Variants of a minibinder against a peptidase

The starting design was a helical minibinder of 90 residues, modelled against a peptidase. Its fourth helix lay across helices and strands of the target, with the second and third helices adding contacts. Every structure and binding outcome described here was computed, not measured.

Target sequence: MYHPWREARKRSHLWIELVELPDDHRGCIRGNRVIISVDDPQSTRRCTLTHELVHDERRIFPADRVLRAREELRVERIAARRLIALERLVDALVWTRRTEEVAEELWVDVPMLVTLVQSLTDEERAWIDEQLHERGVA

Starting binder: PPEPTLADLIEALEELREEYARQSKRHREHARQIAPLIELMKEFHGRVGERPGATYDELLEEFFDLGLEDTQEMFVFFADQAMREKARRQ

On binder helix 4, M74, F77 and F78 gathered around target W5, while D70 and T71 met the target helix bearing Q42, R45 and R46. Helix 3 faced target R6 and R9, and helix 2 reached the loop at target V38 and D39. Each mutant was built on and compared with the baseline, meaning the best design up to that point.

Within the binder, the D80Q+Q81W change sharply decreased predicted affinity. On helix 4, D80 had rested against target R9, while Q81 lay on target W15 and hydrogen-bonded to the backbone of I16. The mutant could not be placed reliably. Losing an acid beside an arginine and trading a slim amide for a bulky ring were both plausible costs.

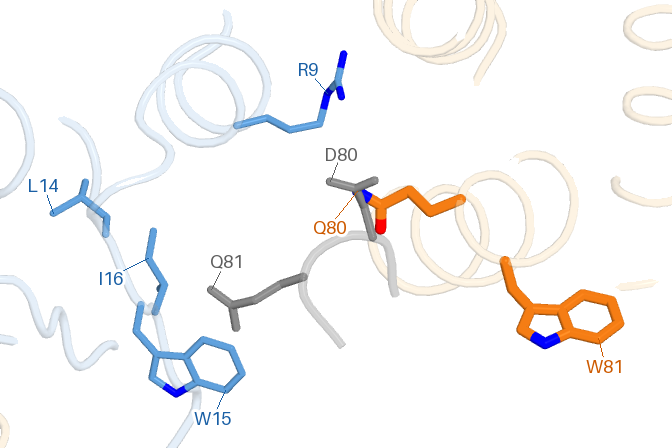
Binder D80Q+Q81W near target R9, W15 and I16, with old side chains in gray, new ones in orange and target residues in blue. These views use one predicted model apiece and draw its polar contacts as dashes; the discussion ignores those that don't recur across predictions.

When the binder took on Y20K+D80N, its predicted engagement was severely impaired. Y20, on helix 1, had only grazed target L18, and D80N again removed the charge next to target R9. No dependable binding mode emerged. Neutralizing D80 was common to both mutants so far, which suggested that its charge mattered, though neither isolated it.

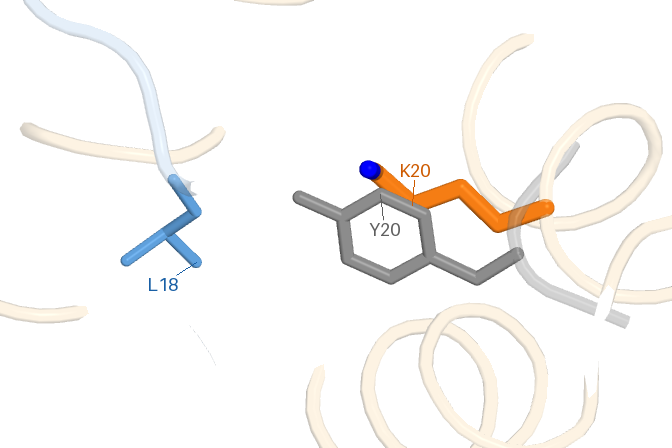
Binder Y20K beside target L18.

Under F78Y, computed affinity went down. The helix 4 phenylalanine had nestled against target W5, I16, E17 and L18. Tyrosine kept these neighbors and added a hydrogen bond to the L18 backbone. A hydroxyl must shed water to enter a largely nonpolar site, and the new bond may not have repaid that cost.

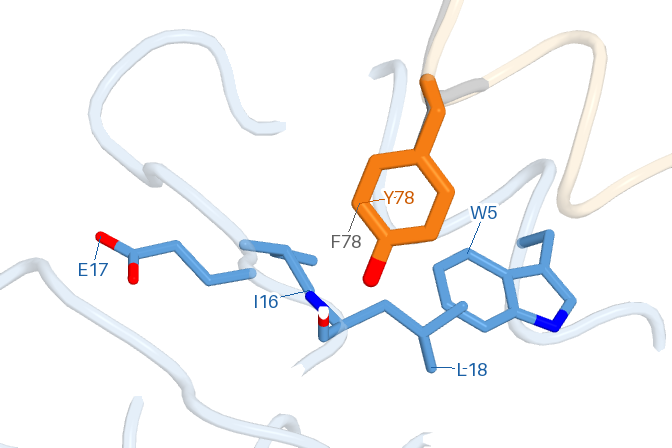
Binder F78Y among target W5, I16, E17 and L18.

In the presence of D70G+E73P, modelled binding appeared greatly diminished. D70 had formed a salt bridge with target R46 and hydrogen bonds with W5 and Q42, while E73 had paired with target R6 and hydrogen-bonded to H3. Glycine and proline merely brushed target W107 and W5, respectively, and helix 2 lost packing too. Both replacements also tend to destabilize helices, so helix 4 itself may have suffered.

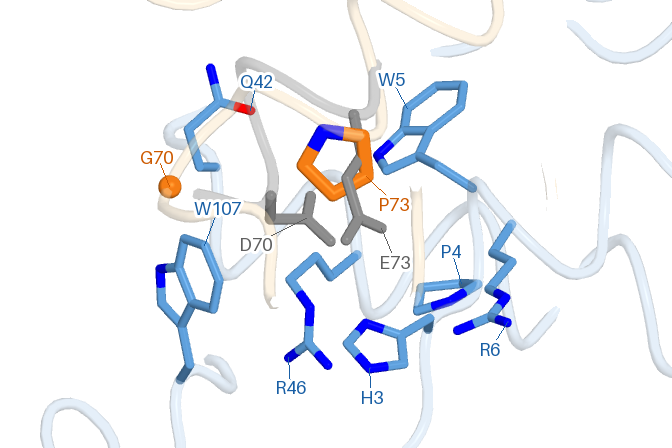
Binder D70G+E73P with target H3, W5, R6, Q42, R46 and W107.

With F64Q+M74Y, the binder was predicted to hold the target far less firmly. On helix 3, Q64 retained the contacts of F64 with target R6. On helix 4, Y74 still touched target W5 and L18, but hydrogen-bonded to R45 where methionine had packed against it. Helix 2 lost its contacts with target V38 and D39. The rigid ring may have fitted poorly, although F64Q could have contributed.

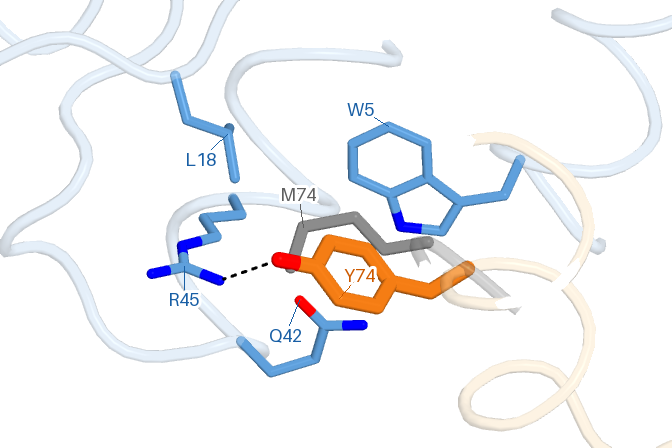
Binder M74Y near target W5, L18 and R45.

The F77Y variant's predicted grip was about as tight as before. Either ring, projecting from helix 4, lay against target W5, A8, R9 and I16. This site apparently accommodated a hydroxyl more easily than the one around binder F78. With no clear gain, the baseline kept F77.

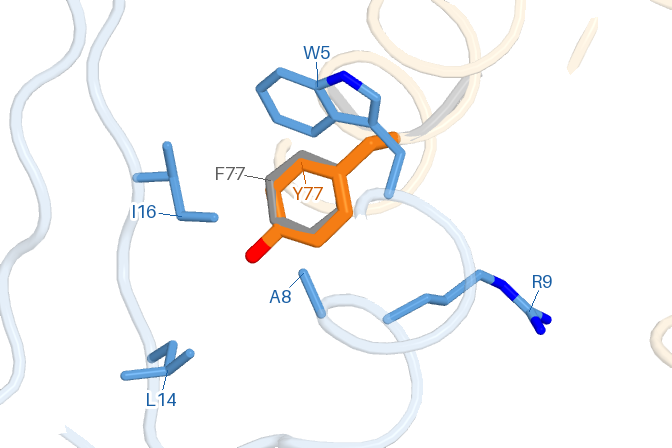
Binder F77Y among target W5, A8, R9 and I16.

The R26A+L60V change increased the binder's predicted affinity. On helix 2, R26 had made a salt bridge with target D39, whereas alanine settled against neighboring V38. On helix 3, valine maintained leucine's contact with target R9. Exposed salt bridges often contribute little, so a compact nonpolar contact may have served better, but neither change was tested alone. Both were carried into the new baseline.

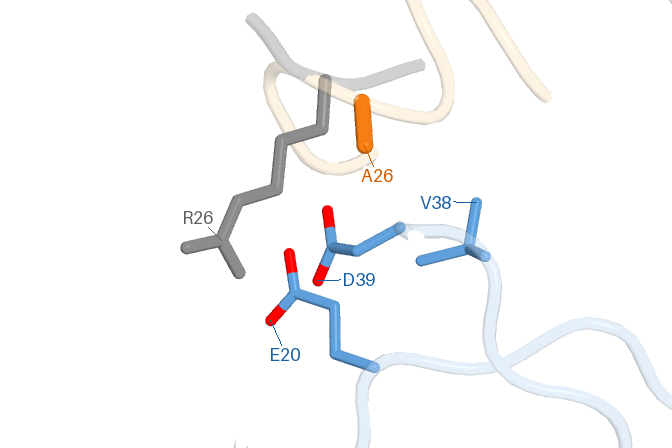
Binder R26A near target E20, V38 and D39.

When this baseline took on M74W, its computed engagement was badly impaired. Methionine had fitted among target W5, L18 and R45, and the tryptophan mutant had no trustworthy placement. As with tyrosine earlier, a broad ring was probably a poor substitute for a narrow, flexible chain.

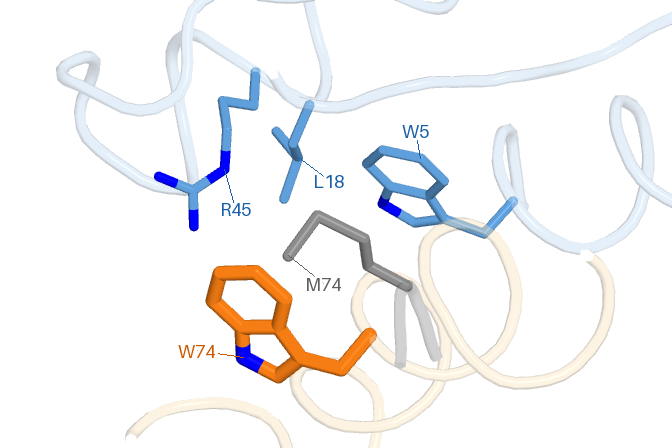
Binder M74W with target W5, L18 and R45.

Under D70S+F77R, predicted affinity fell steeply, and the complex was too uncertain for new contacts to be read. Serine could not reproduce the salt bridge from D70 to target R46. Arginine replaced the ring that had lain on target W5 and I16, and would have brought positive charge close to R9. Either change might have been enough.

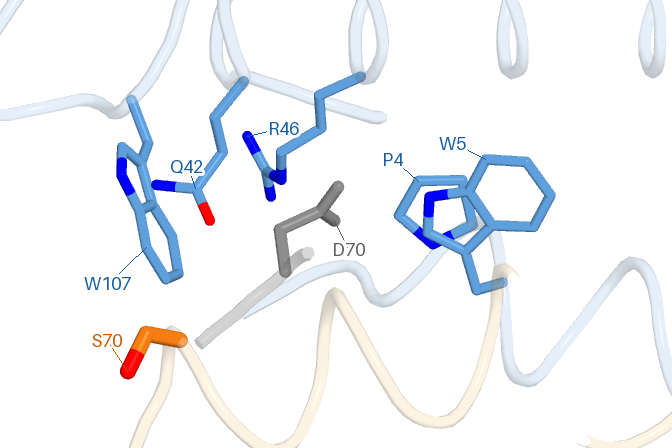
Binder D70S near target W5, Q42, R46 and W107.

With D57L present, modelled binding appeared diminished. The helix 3 aspartate had formed a salt bridge with target R9, which leucine scarcely reached. Farther away, binder D70 and T71 lost backbone hydrogen bonds to target Q42, and T71 lost its bond to R45. The charge pair may therefore have helped seat the whole binder.

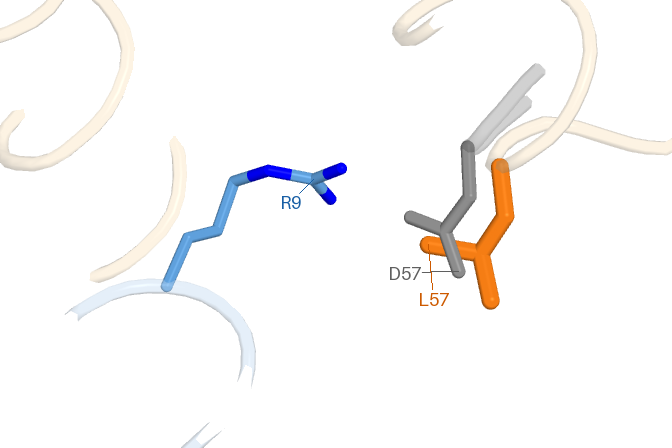
Binder D57L beside target R9.

With F77G, the binder was expected to hold the target much less firmly. Glycine left no side chain to fill the space among target W5, A8, R9 and I16, and the prediction settled on no clear arrangement. Since tyrosine had been tolerated, the missing ring was a likely cause, perhaps compounded by a floppier helix.

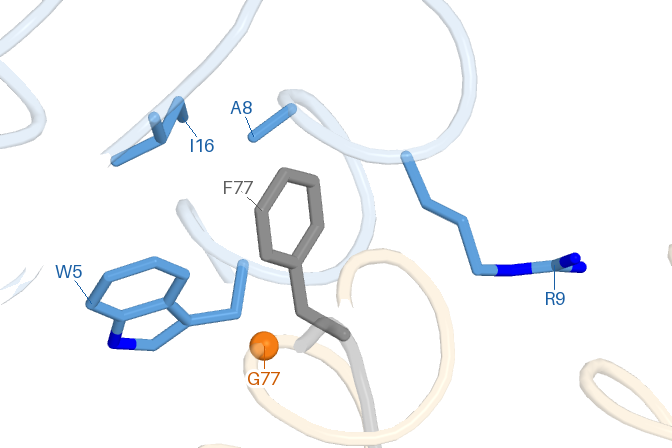
Binder F77G with target W5, A8, R9 and I16.

The M74A variant's computed grip was far looser than before, with no reliable docking. Alanine favors helices, so the likelier problem was that it could not span target W5, L18 and R45 as methionine had. Both larger and smaller residues had now fared poorly here, suggesting a closely fitted site.

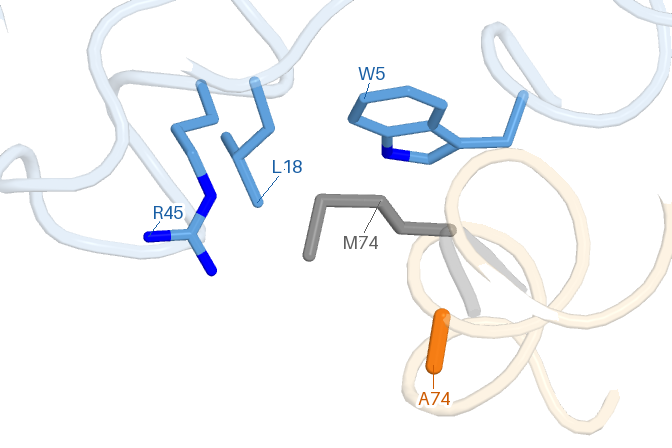
Binder M74A among target W5, L18 and R45.

The F64L+T71Y change greatly decreased predicted affinity. F64 had lain against target R6 and made a backbone hydrogen bond to it, but leucine only skimmed target W107. T71, early in helix 4, had hydrogen-bonded to target Q42 and R45, whereas tyrosine simply leaned on Q42. Binder D70 gained a bond to Q42, but S24, A26 and V60 lost contacts. With both sites disturbed, the cost could not be assigned to one.

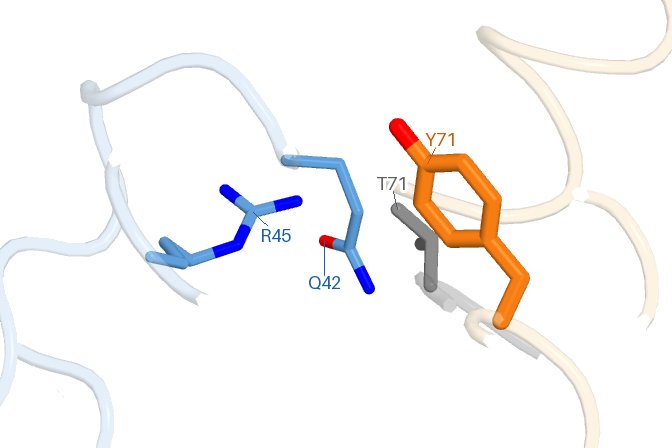
Binder T71Y beside target Q42 and R45.

When the binder took on Q81M+R84M, its expected engagement was heavily impaired, and its position became uncertain. Late in helix 4, R84 had been only marginally in touch with target R9. Q81 had covered target W15 and hydrogen-bonded to the I16 backbone, a bond that a methionine side chain cannot donate. That loss seemed the likelier cause, though Q81 was never changed alone.

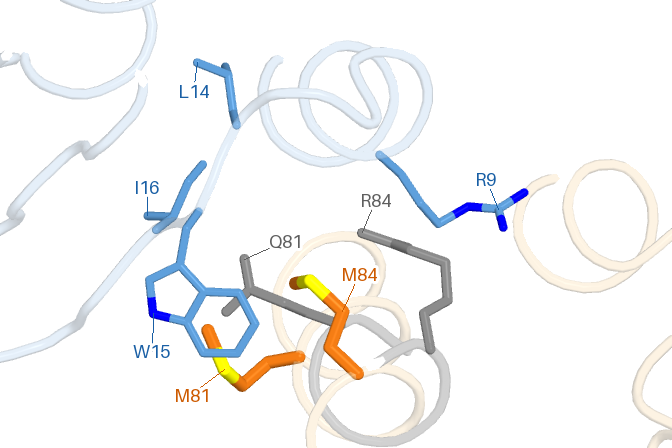
Binder Q81M+R84M near target R9, W15 and I16.

Under S24G, predicted affinity went up. This binder loop serine had touched and hydrogen-bonded to target E20, while glycine made only glancing contact. The contacts did not explain the gain, although glycine may have let the loop adopt a more comfortable shape. S24G joined the baseline.

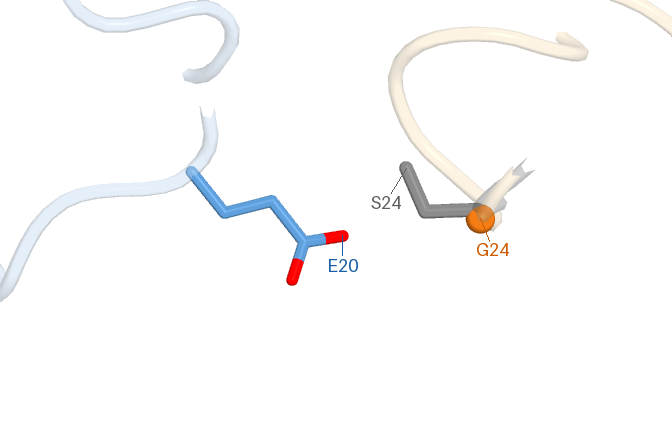
Binder S24G beside target E20.

In the presence of Y56K, computed binding appeared much diminished. The helix 3 tyrosine had hardly touched target R9, and lysine found no consistent partner. Yet the binder shifted: D57 and V60 left target R9, H27 left target V38, and L66 met target M1 and W107. Lysine may have been repelled by R9, or tyrosine may have supported the binder's own fold.

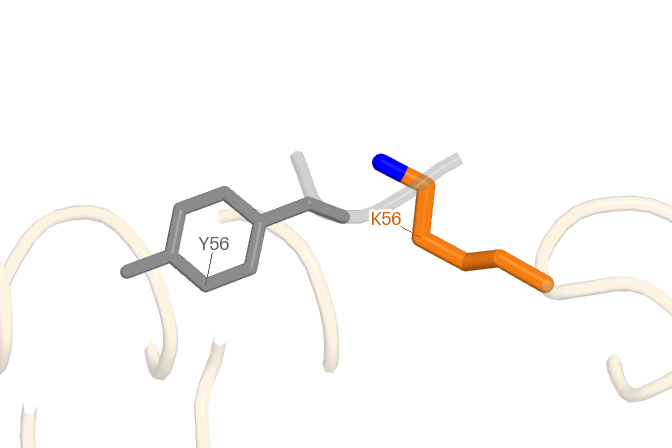
Binder Y56K, with the earlier binder laid onto the mutant's pose.

The best design overall carried S24G+R26A+L60V and was predicted to bind far better than the start.

Final binder: PPEPTLADLIEALEELREEYARQGKAHREHARQIAPLIELMKEFHGRVGERPGATYDELVEEFFDLGLEDTQEMFVFFADQAMREKARRQ

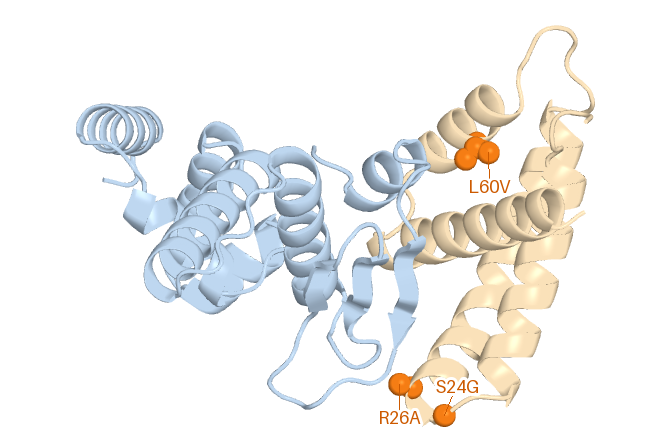
The final complex, with the target in pale blue, the binder in pale orange and the changes S24G+R26A+L60V marked by orange spheres.

For this target, the predictions favored a nonpolar center on binder helix 4, fitted around target W5, I16 and L18: methionine at 74, phenylalanine or tyrosine at 77, and phenylalanine at 78. Around it, they favored acids facing the target's arginines, most clearly binder D57 against R9. Paired changes gave less direct support to binder D70, E73 and D80, facing target R46, R6 and R9 respectively, to the packing of binder F64, and to the hydrogen bonds of binder T71 and Q81. Smaller residues were preferred at binder position 24 and, taken together, at 26 and 60.

The predictions disfavored enlarging or shrinking binder M74, removing the ring at 77, adding a hydroxyl at 78, stripping acids from beside the target's arginines, and placing lysine at 56.